Nanobody variants against a DUF3846 domain protein

The nanobody covers a surface of strands, neighbouring loops and part of a helix, where nonpolar side chains lie among acidic ones. This surface belongs to the target, a DUF3846 domain-containing protein from Eubacteriales. All structures and outcomes here are computed predictions, not measurements.

Target sequence: MRVLIIEPRKCPHVAEIDGSLKSMQEIVGGHIEAICPFADKVAIVCDEESKLKSDTEWNRLIPECNDVIKGTFFICGVDGAEFTDLSPELAEKYRNYFRYPPIRIDENGSIHVID

Starting binder: QVQLVESGGGSVQAGGSLRLSCAASGKTYSVKTYGWFRQAPGKEREGVAALLTIGGGTYYADSVKGRFTVSLDNAKNTVYLQMNSLKPEDTALYYCAASTARMYGPIIIQLFEYWGQGTQVTVSA

Predicted complex (target, then binder):
Amino acid sequence: MRVLIIEPRKCPHVAEIDGSLKSMQEIVGGHIEAICPFADKVAIVCDEESKLKSDTEWNRLIPECNDVIKGTFFICGVDGAEFTDLSPELAEKYRNYFRYPPIRIDENGSIHVID
Amino acid sequence: QVQLVESGGGSVQAGGSLRLSCAASGKTYSVKTYGWFRQAPGKEREGVAALLTIGGGTYYADSVKGRFTVSLDNAKNTVYLQMNSLKPEDTALYYCAASTARMYGPIIIQLFEYWGQGTQVTVSA
Repeated sequence: MRVLIIEPRKCPHVAEIDGSLKSMQEIVGGHIEAICPFADKVAIVCDEESKLKSDTEWNRLIPECNDVIKGTFFICGVDGAEFTDLSPELAEKYRNYFRYPPIRIDENGSIHVID
Repeated sequence: QVQLVESGGGSVQAGGSLRLSCAASGKTYSVKTYGWFRQAPGKEREGVAALLTIGGGTYYADSVKGRFTVSLDNAKNTVYLQMNSLKPEDTALYYCAASTARMYGPIIIQLFEYWGQGTQVTVSA
């Protein structure tokens, strides 16, 4: 399954993954949270418990759903009731969308862009 | 481990109603999403409805919106699917499923870990 992987402080990259639940859990480092904040037929797949983990870095802001993602996440395609390959066009779109900037959250809960 | 047992299936005429039940047992505290799926003969299993156990939220396939309602009785650890205005195309084997994944919007079959054996629903014209 072709996906776009977004790691903290790194440029997004395309990868081929095993579409099994275990493989997806290993990539995100925990139990799955799947959200569809965009109009495109794609899902963001992230760690459901990442915000409870002190050793996980803040990663990217998702303004479309007023969320901030902690730790590694990935984007895949959605077709009906299945995760599918992310199209090359959508992979390039979201590579650019998440290219910059990484974020941090300060002690007051304010979000800062990191260059 | 989570065990799921469906009941309430049967035969009904078009326009009728049925309520499916799914009794959950075992480590039910770990379940973040319950789902209902169905499979008609010769077809792929498809998502019908899903319910988030924490924070609320229900999701439906377009083909059942407005006719089906998913609900959870936390005291009984029982998930229900109320099916109204049934059509012949609703005829299928209905499965209850459970996931430790939290799903917003899509009913994604790959994320469901625990499955019941299914209960048959037959809708005659």

Numbering runs sequentially along each chain, with no antibody scheme, and residues are the binder's unless marked as the target's. At the start, the CDR3 loop supplies most of the interface, forming backbone hydrogen bonds with target I32, A34 and A81 and laying side chains against target F83. K32 in CDR1 forms a salt bridge with target E48.

In the prediction, A101V+Q110Y renders the binder much less sticky toward the target than the starting design. A101 rests on target I32, while Q110 lies against target E82 and F83 and hydrogen bonds to the latter's backbone. The variant cannot be placed reliably, so crowding by either larger side chain is only a possible cause.

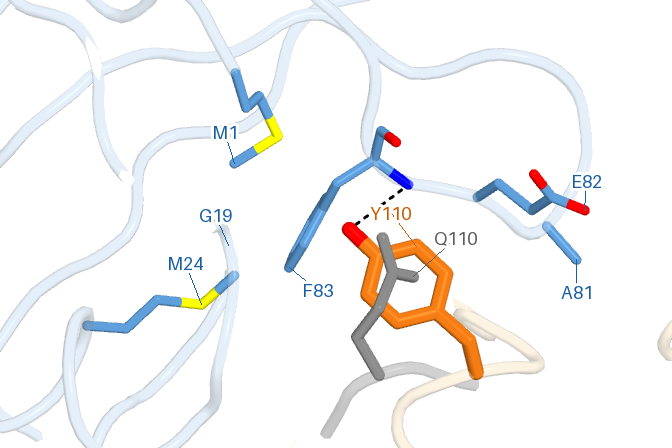
Q110Y near target M24, E82 and F83, with the old side chain gray, the new one orange and target residues blue. Dashes in these pictures mark polar contacts in a single prediction; the text counts only contacts that most of the models share.

Computationally, the binder carrying A101N+R102S binds favorably compared with the running best, still the starting design. N101 keeps alanine's contact with target I32 and adds hydrogen bonds to that residue's backbone and to target Q25. S102 retains the backbone pairing with target I32 and A34, trading arginine's salt bridge to target E48 for hydrogen bonding. These short polar groups may suit the site, though their effects are not separated. Both are carried forward.

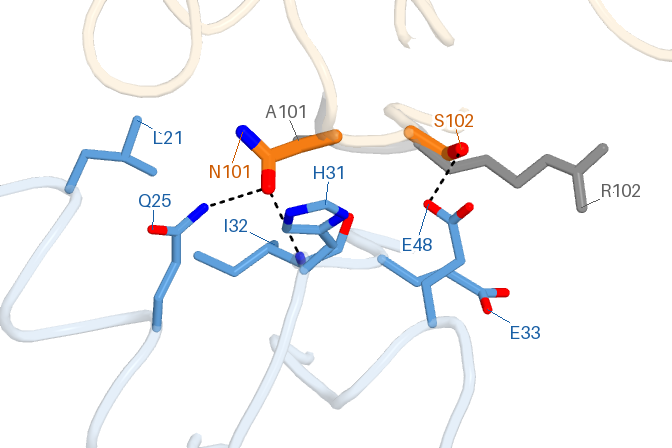
A101N+R102S with target Q25, I32 and E48.

According to the structural model, Y29F+V31T increases binding to the target. Neither CDR1 position has a lasting target contact before or after. Elsewhere, P106 gains contact with target A34, and I109 with target A81. An indirect effect on CDR3 is possible, but the contacts give no direct explanation. This variant becomes the running best.

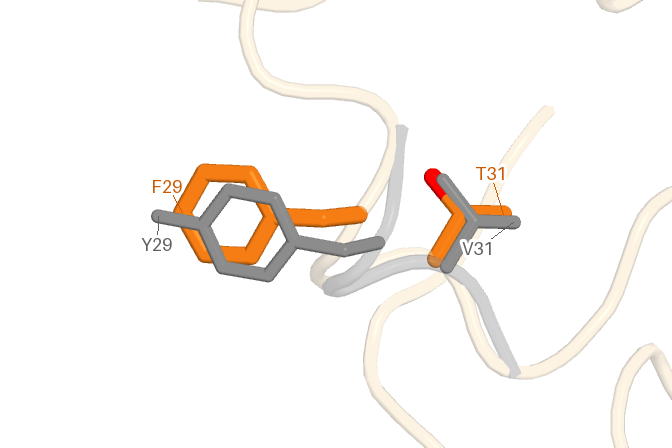
Y29F+V31T, with no target residue close enough to be drawn.

The Y104S variant looks like a step backward in predicted binding. Serine preserves the backbone hydrogen bond to target A34 but loses the ring's packing against target E33 and I35. Contacts shift elsewhere too, and a new salt bridge from K32 to target E49 apparently does not make up for the missing ring.

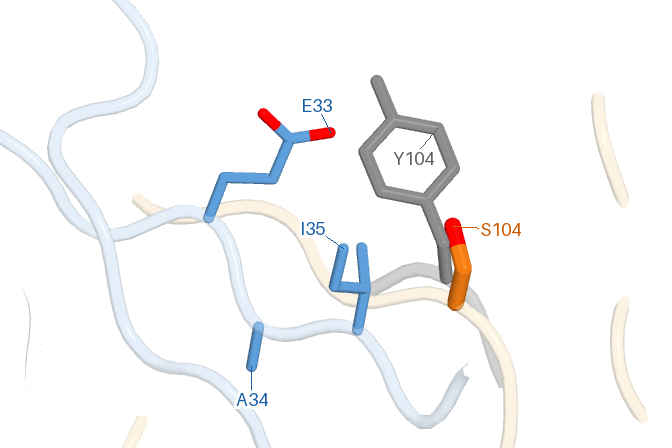
Y104S beside target E33, A34 and I35.

As modelled, I108K makes the binder far less sticky. Lysine still lies against target A81, E82 and F83, and also reaches target V78 and hydrogen bonds to the backbone of target G80. However, P106 loses its hold on target A34 and C36. A charge in this largely nonpolar patch may cost more than the new contacts return.

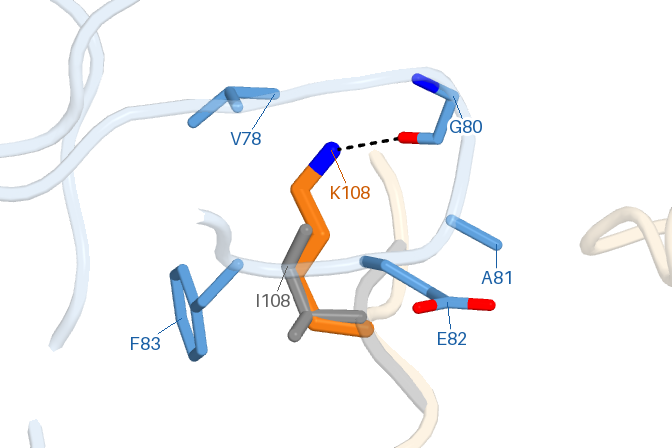
I108K among target V78, G80, A81, E82 and F83.

The binder carrying L111Y is computed to bind very unfavorably compared with the running best. Leucine sits against target I32 and F83, whereas the tyrosine variant has no dependable bound arrangement. This hydrophobic spot probably lacks room for a ring and its hydroxyl.

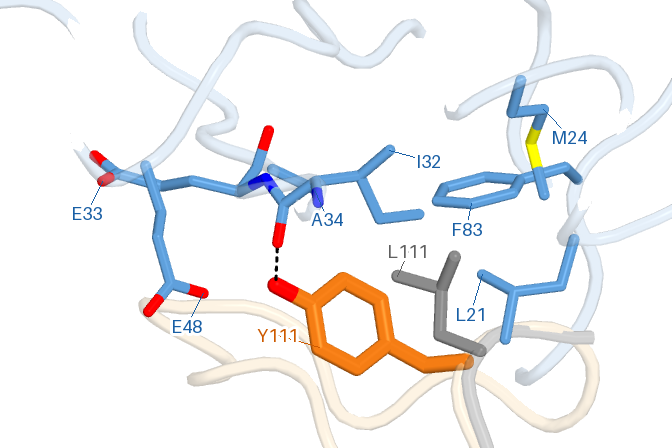
L111Y with target L21, M24, I32 and F83.

The model predicts that N101L greatly decreases binding. Asparagine hydrogen bonds to target Q25 and the backbone of target I32, which a leucine side chain cannot do. The variant's placement is uncertain, but the similar size of the two residues suggests that the amide's polarity or flat shape matters.

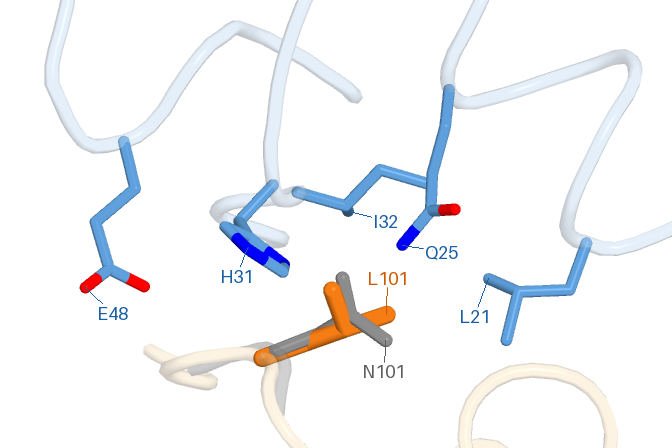
N101L laid onto the earlier design's pose, near target Q25, H31 and I32.

Y104W+I108H looks like a large step backward in the prediction. Y104 covers target E33 and I35, and I108 meets target A81, E82 and F83, but no trustworthy contacts emerge for their replacements. The bulkier indole, the more polar histidine or both could be responsible.

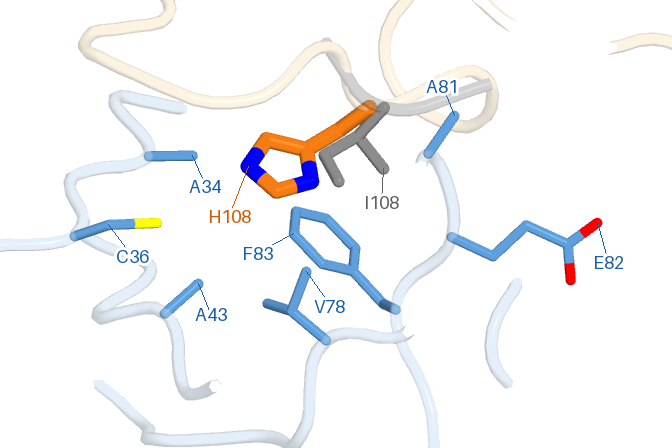
I108H near target V78, A81, E82 and F83.

In the calculation, I108Y+Q110M leaves the binder much less sticky. Both original residues lean on target E82 and F83, and the variant finds no convincing position. Tyrosine may be too large, and methionine cannot donate glutamine's hydrogen bond to the target backbone.

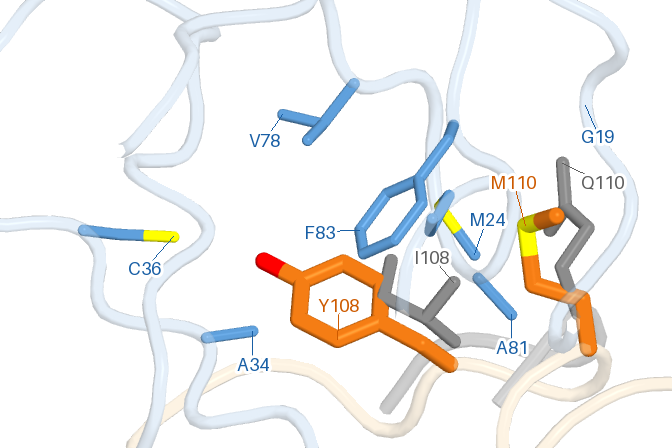
I108Y+Q110M with target M24, V78, A81 and F83.

Computationally, the P106L variant binds more favorably than the running best. Proline touches target A34 and C36, and leucine keeps both while extending to target I35 and V78. The longer aliphatic side chain appears to fill this nonpolar patch more completely, with no polar group to bury. P106L joins the running best.

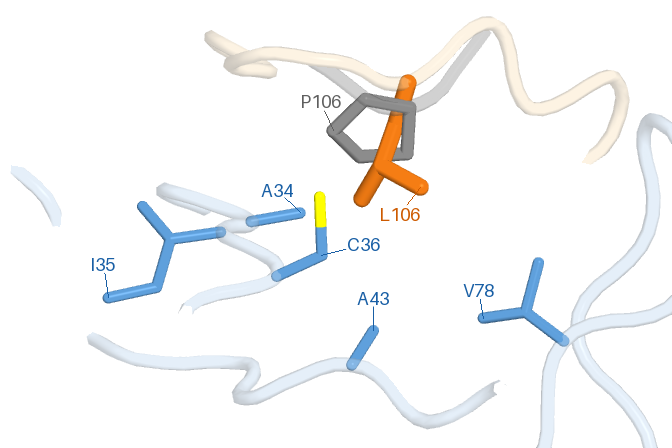
P106L with target A34, I35, C36, A43 and V78.

According to the model, T100V+E113K sharply decreases binding. Valine touches target H31 but lacks the hydroxyl with which threonine hydrogen bonds to it, and lysine gives up glutamate's contact with target L21. N101 also loses its bond to target Q25, while L106 and Q110 lose some packing, which suggests a disturbance spreading along CDR3.

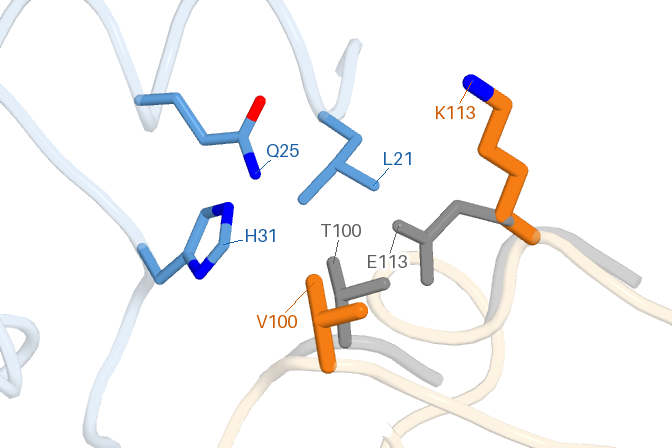
T100V+E113K near target L21, Q25 and H31.

The N101W+S102G variant looks like a major setback for predicted binding. Tryptophan spreads over target L21, Q25, H31 and I32 without asparagine's hydrogen bonds. Glycine keeps the backbone bond to target A34 but loses serine's bonds to target I32 and E48, and T100 no longer bonds to target H31. Broader packing seems a poor exchange for this polar network.

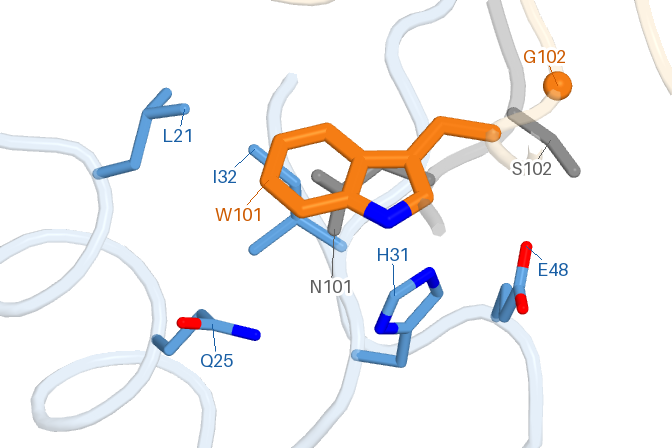
N101W+S102G with target L21, Q25, H31, I32 and E48.

As modelled, I107T+Q110L renders the binder less sticky. Position 107 only grazes target G80 and A81 with either residue. L110 settles against target L21 and M24, abandoning glutamine's packing on target E82 and F83 and its hydrogen bond. That move is the likelier cause, although neither replacement is tested alone.

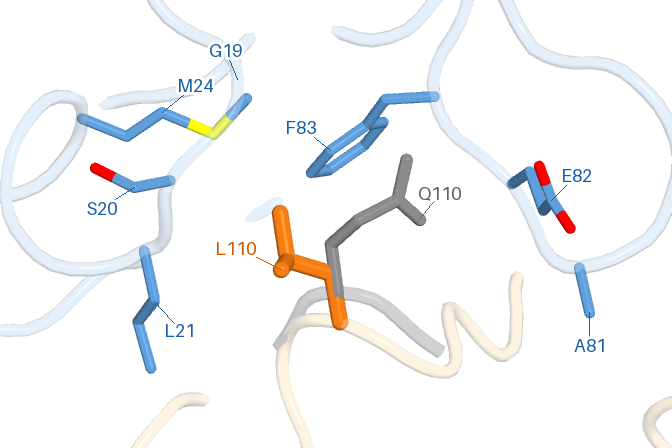
Q110L with target L21, M24, E82 and F83.

In computed binding, L111F+E113N compares very unfavorably with the running best. L111 contacts target I32 and F83, and E113 contacts target L21, but the new complex is too uncertain to read. As with tyrosine, a ring at 111 may fit poorly, though E113N could contribute.

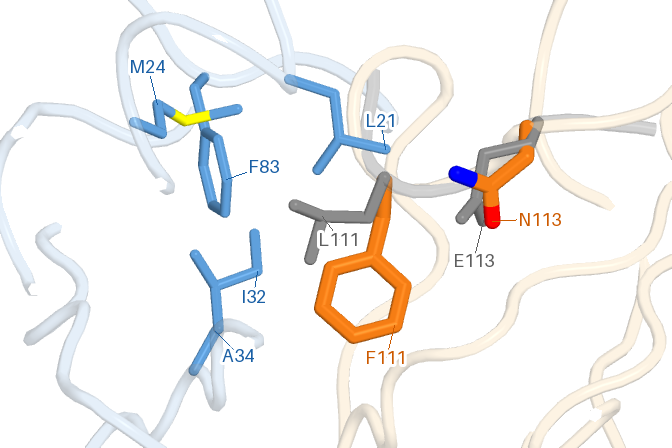
L111F+E113N near target L21, M24, I32 and F83.

The structural model indicates that T100I+I109N decreases binding. Isoleucine exchanges threonine's hydrogen bond to target H31 for simple packing. N109 keeps the backbone bond to target A81 and adds packing and a hydrogen bond with target E82. Since both variants that remove the hydroxyl at 100 fare worse, its loss is a plausible but unproven cause.

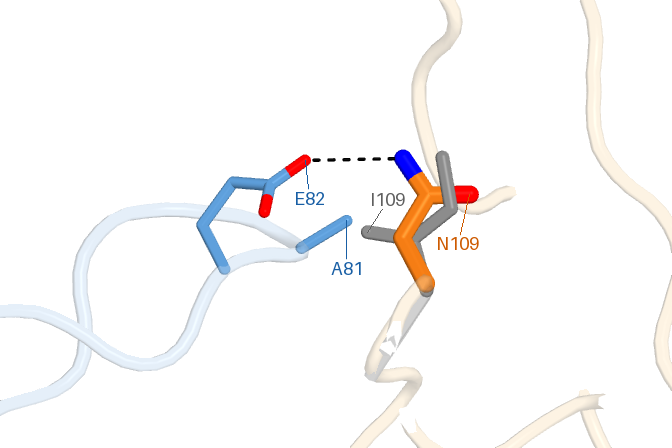
I109N beside target A81 and E82.

Y104L+L111F looks like a long step backward in the calculation. It removes the ring that covers target E33 and I35 and introduces one where leucine meets target I32 and F83. No reliable complex results, and earlier variants at both positions suggest that either replacement could hurt.

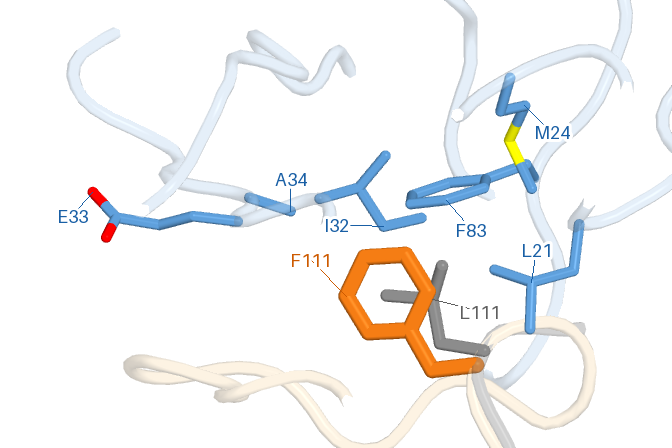
L111F with target M24, I32, A34 and F83.

In the prediction, L106Y+L111N makes the binder far less sticky. Both leucines occupy nonpolar sites, L106 on target A34, I35, C36 and V78, and L111 on target I32 and F83. Where their replacements sit is unclear, but a bulky phenol and a polar amide may each be a poor match.

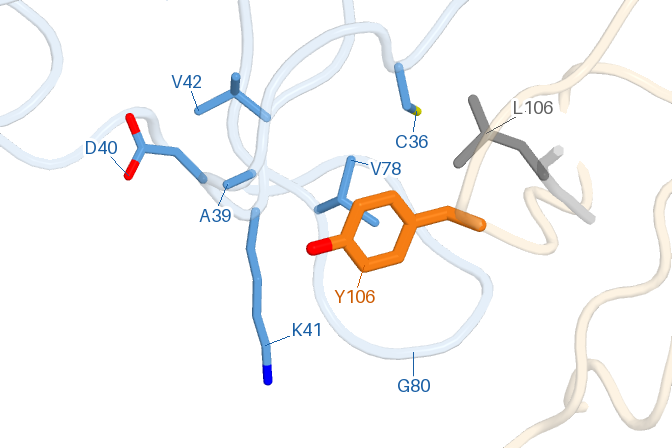
L106Y near target C36, D40, V42 and V78.

Computationally, the binder carrying I109M binds comparably to the running best. The backbone hydrogen bond to target A81 persists, and methionine adds contact with target E82 to no evident benefit. This position seems to work mainly through its backbone, and isoleucine stays.

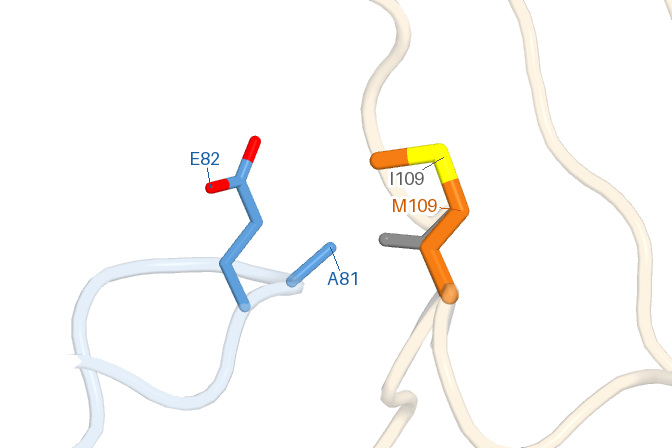
I109M beside target A81 and E82.

According to the structural model, L106D strongly decreases binding. Leucine's packing on target A34, I35, C36 and V78 gives way to a complex with no well-defined arrangement. Stripping water from a carboxylate to set it on this nonpolar patch is probably too costly.

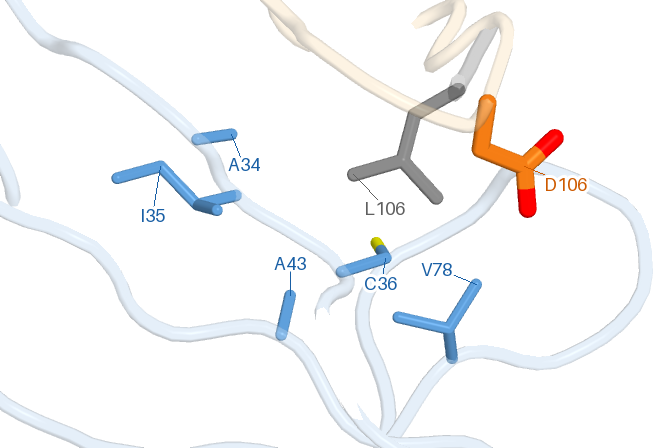
L106D with target A34, I35, C36, A43 and V78.

The best design overall carries Y29F+V31T+A101N+R102S+P106L. It is predicted to bind far better than the starting design, with a confidently modelled interface.

Final binder: QVQLVESGGGSVQAGGSLRLSCAASGKTFSTKTYGWFRQAPGKEREGVAALLTIGGGTYYADSVKGRFTVSLDNAKNTVYLQMNSLKPEDTALYYCAASTNSMYGLIIIQLFEYWGQGTQVTVSA

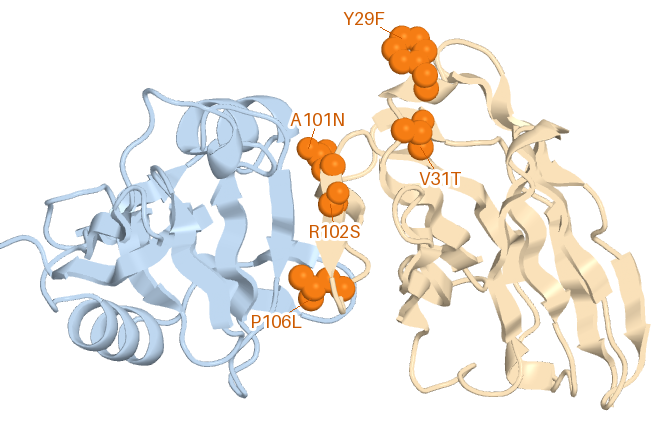
The whole final complex, with the target pale blue, the binder pale orange and side chains that differ from the start as orange spheres.

For this target, the predictions favor a CDR3 that pairs its backbone with target I32, A34 and A81 and covers the nonpolar patches with aliphatic side chains: L106 near target C36 and V78, and I108 and L111 around target F83. They favor tyrosine at 104, over target E33 and I35. Polar partners appear best met by hydroxyls and amides: T100 for target H31, N101 for target Q25, S102 for target E48 and Q110 for the backbone of target F83, although only position 101 among these is tested alone. K32 and E113 keep their contacts with target E48 and L21 respectively, position 109 tolerates methionine, and F29 with T31 helps without steady target contact. The predictions argue against aspartate at 106, lysine at 108, aromatic rings at 111, and giving up the hydrogen bonds at 100, 101 or 110 for hydrophobic bulk.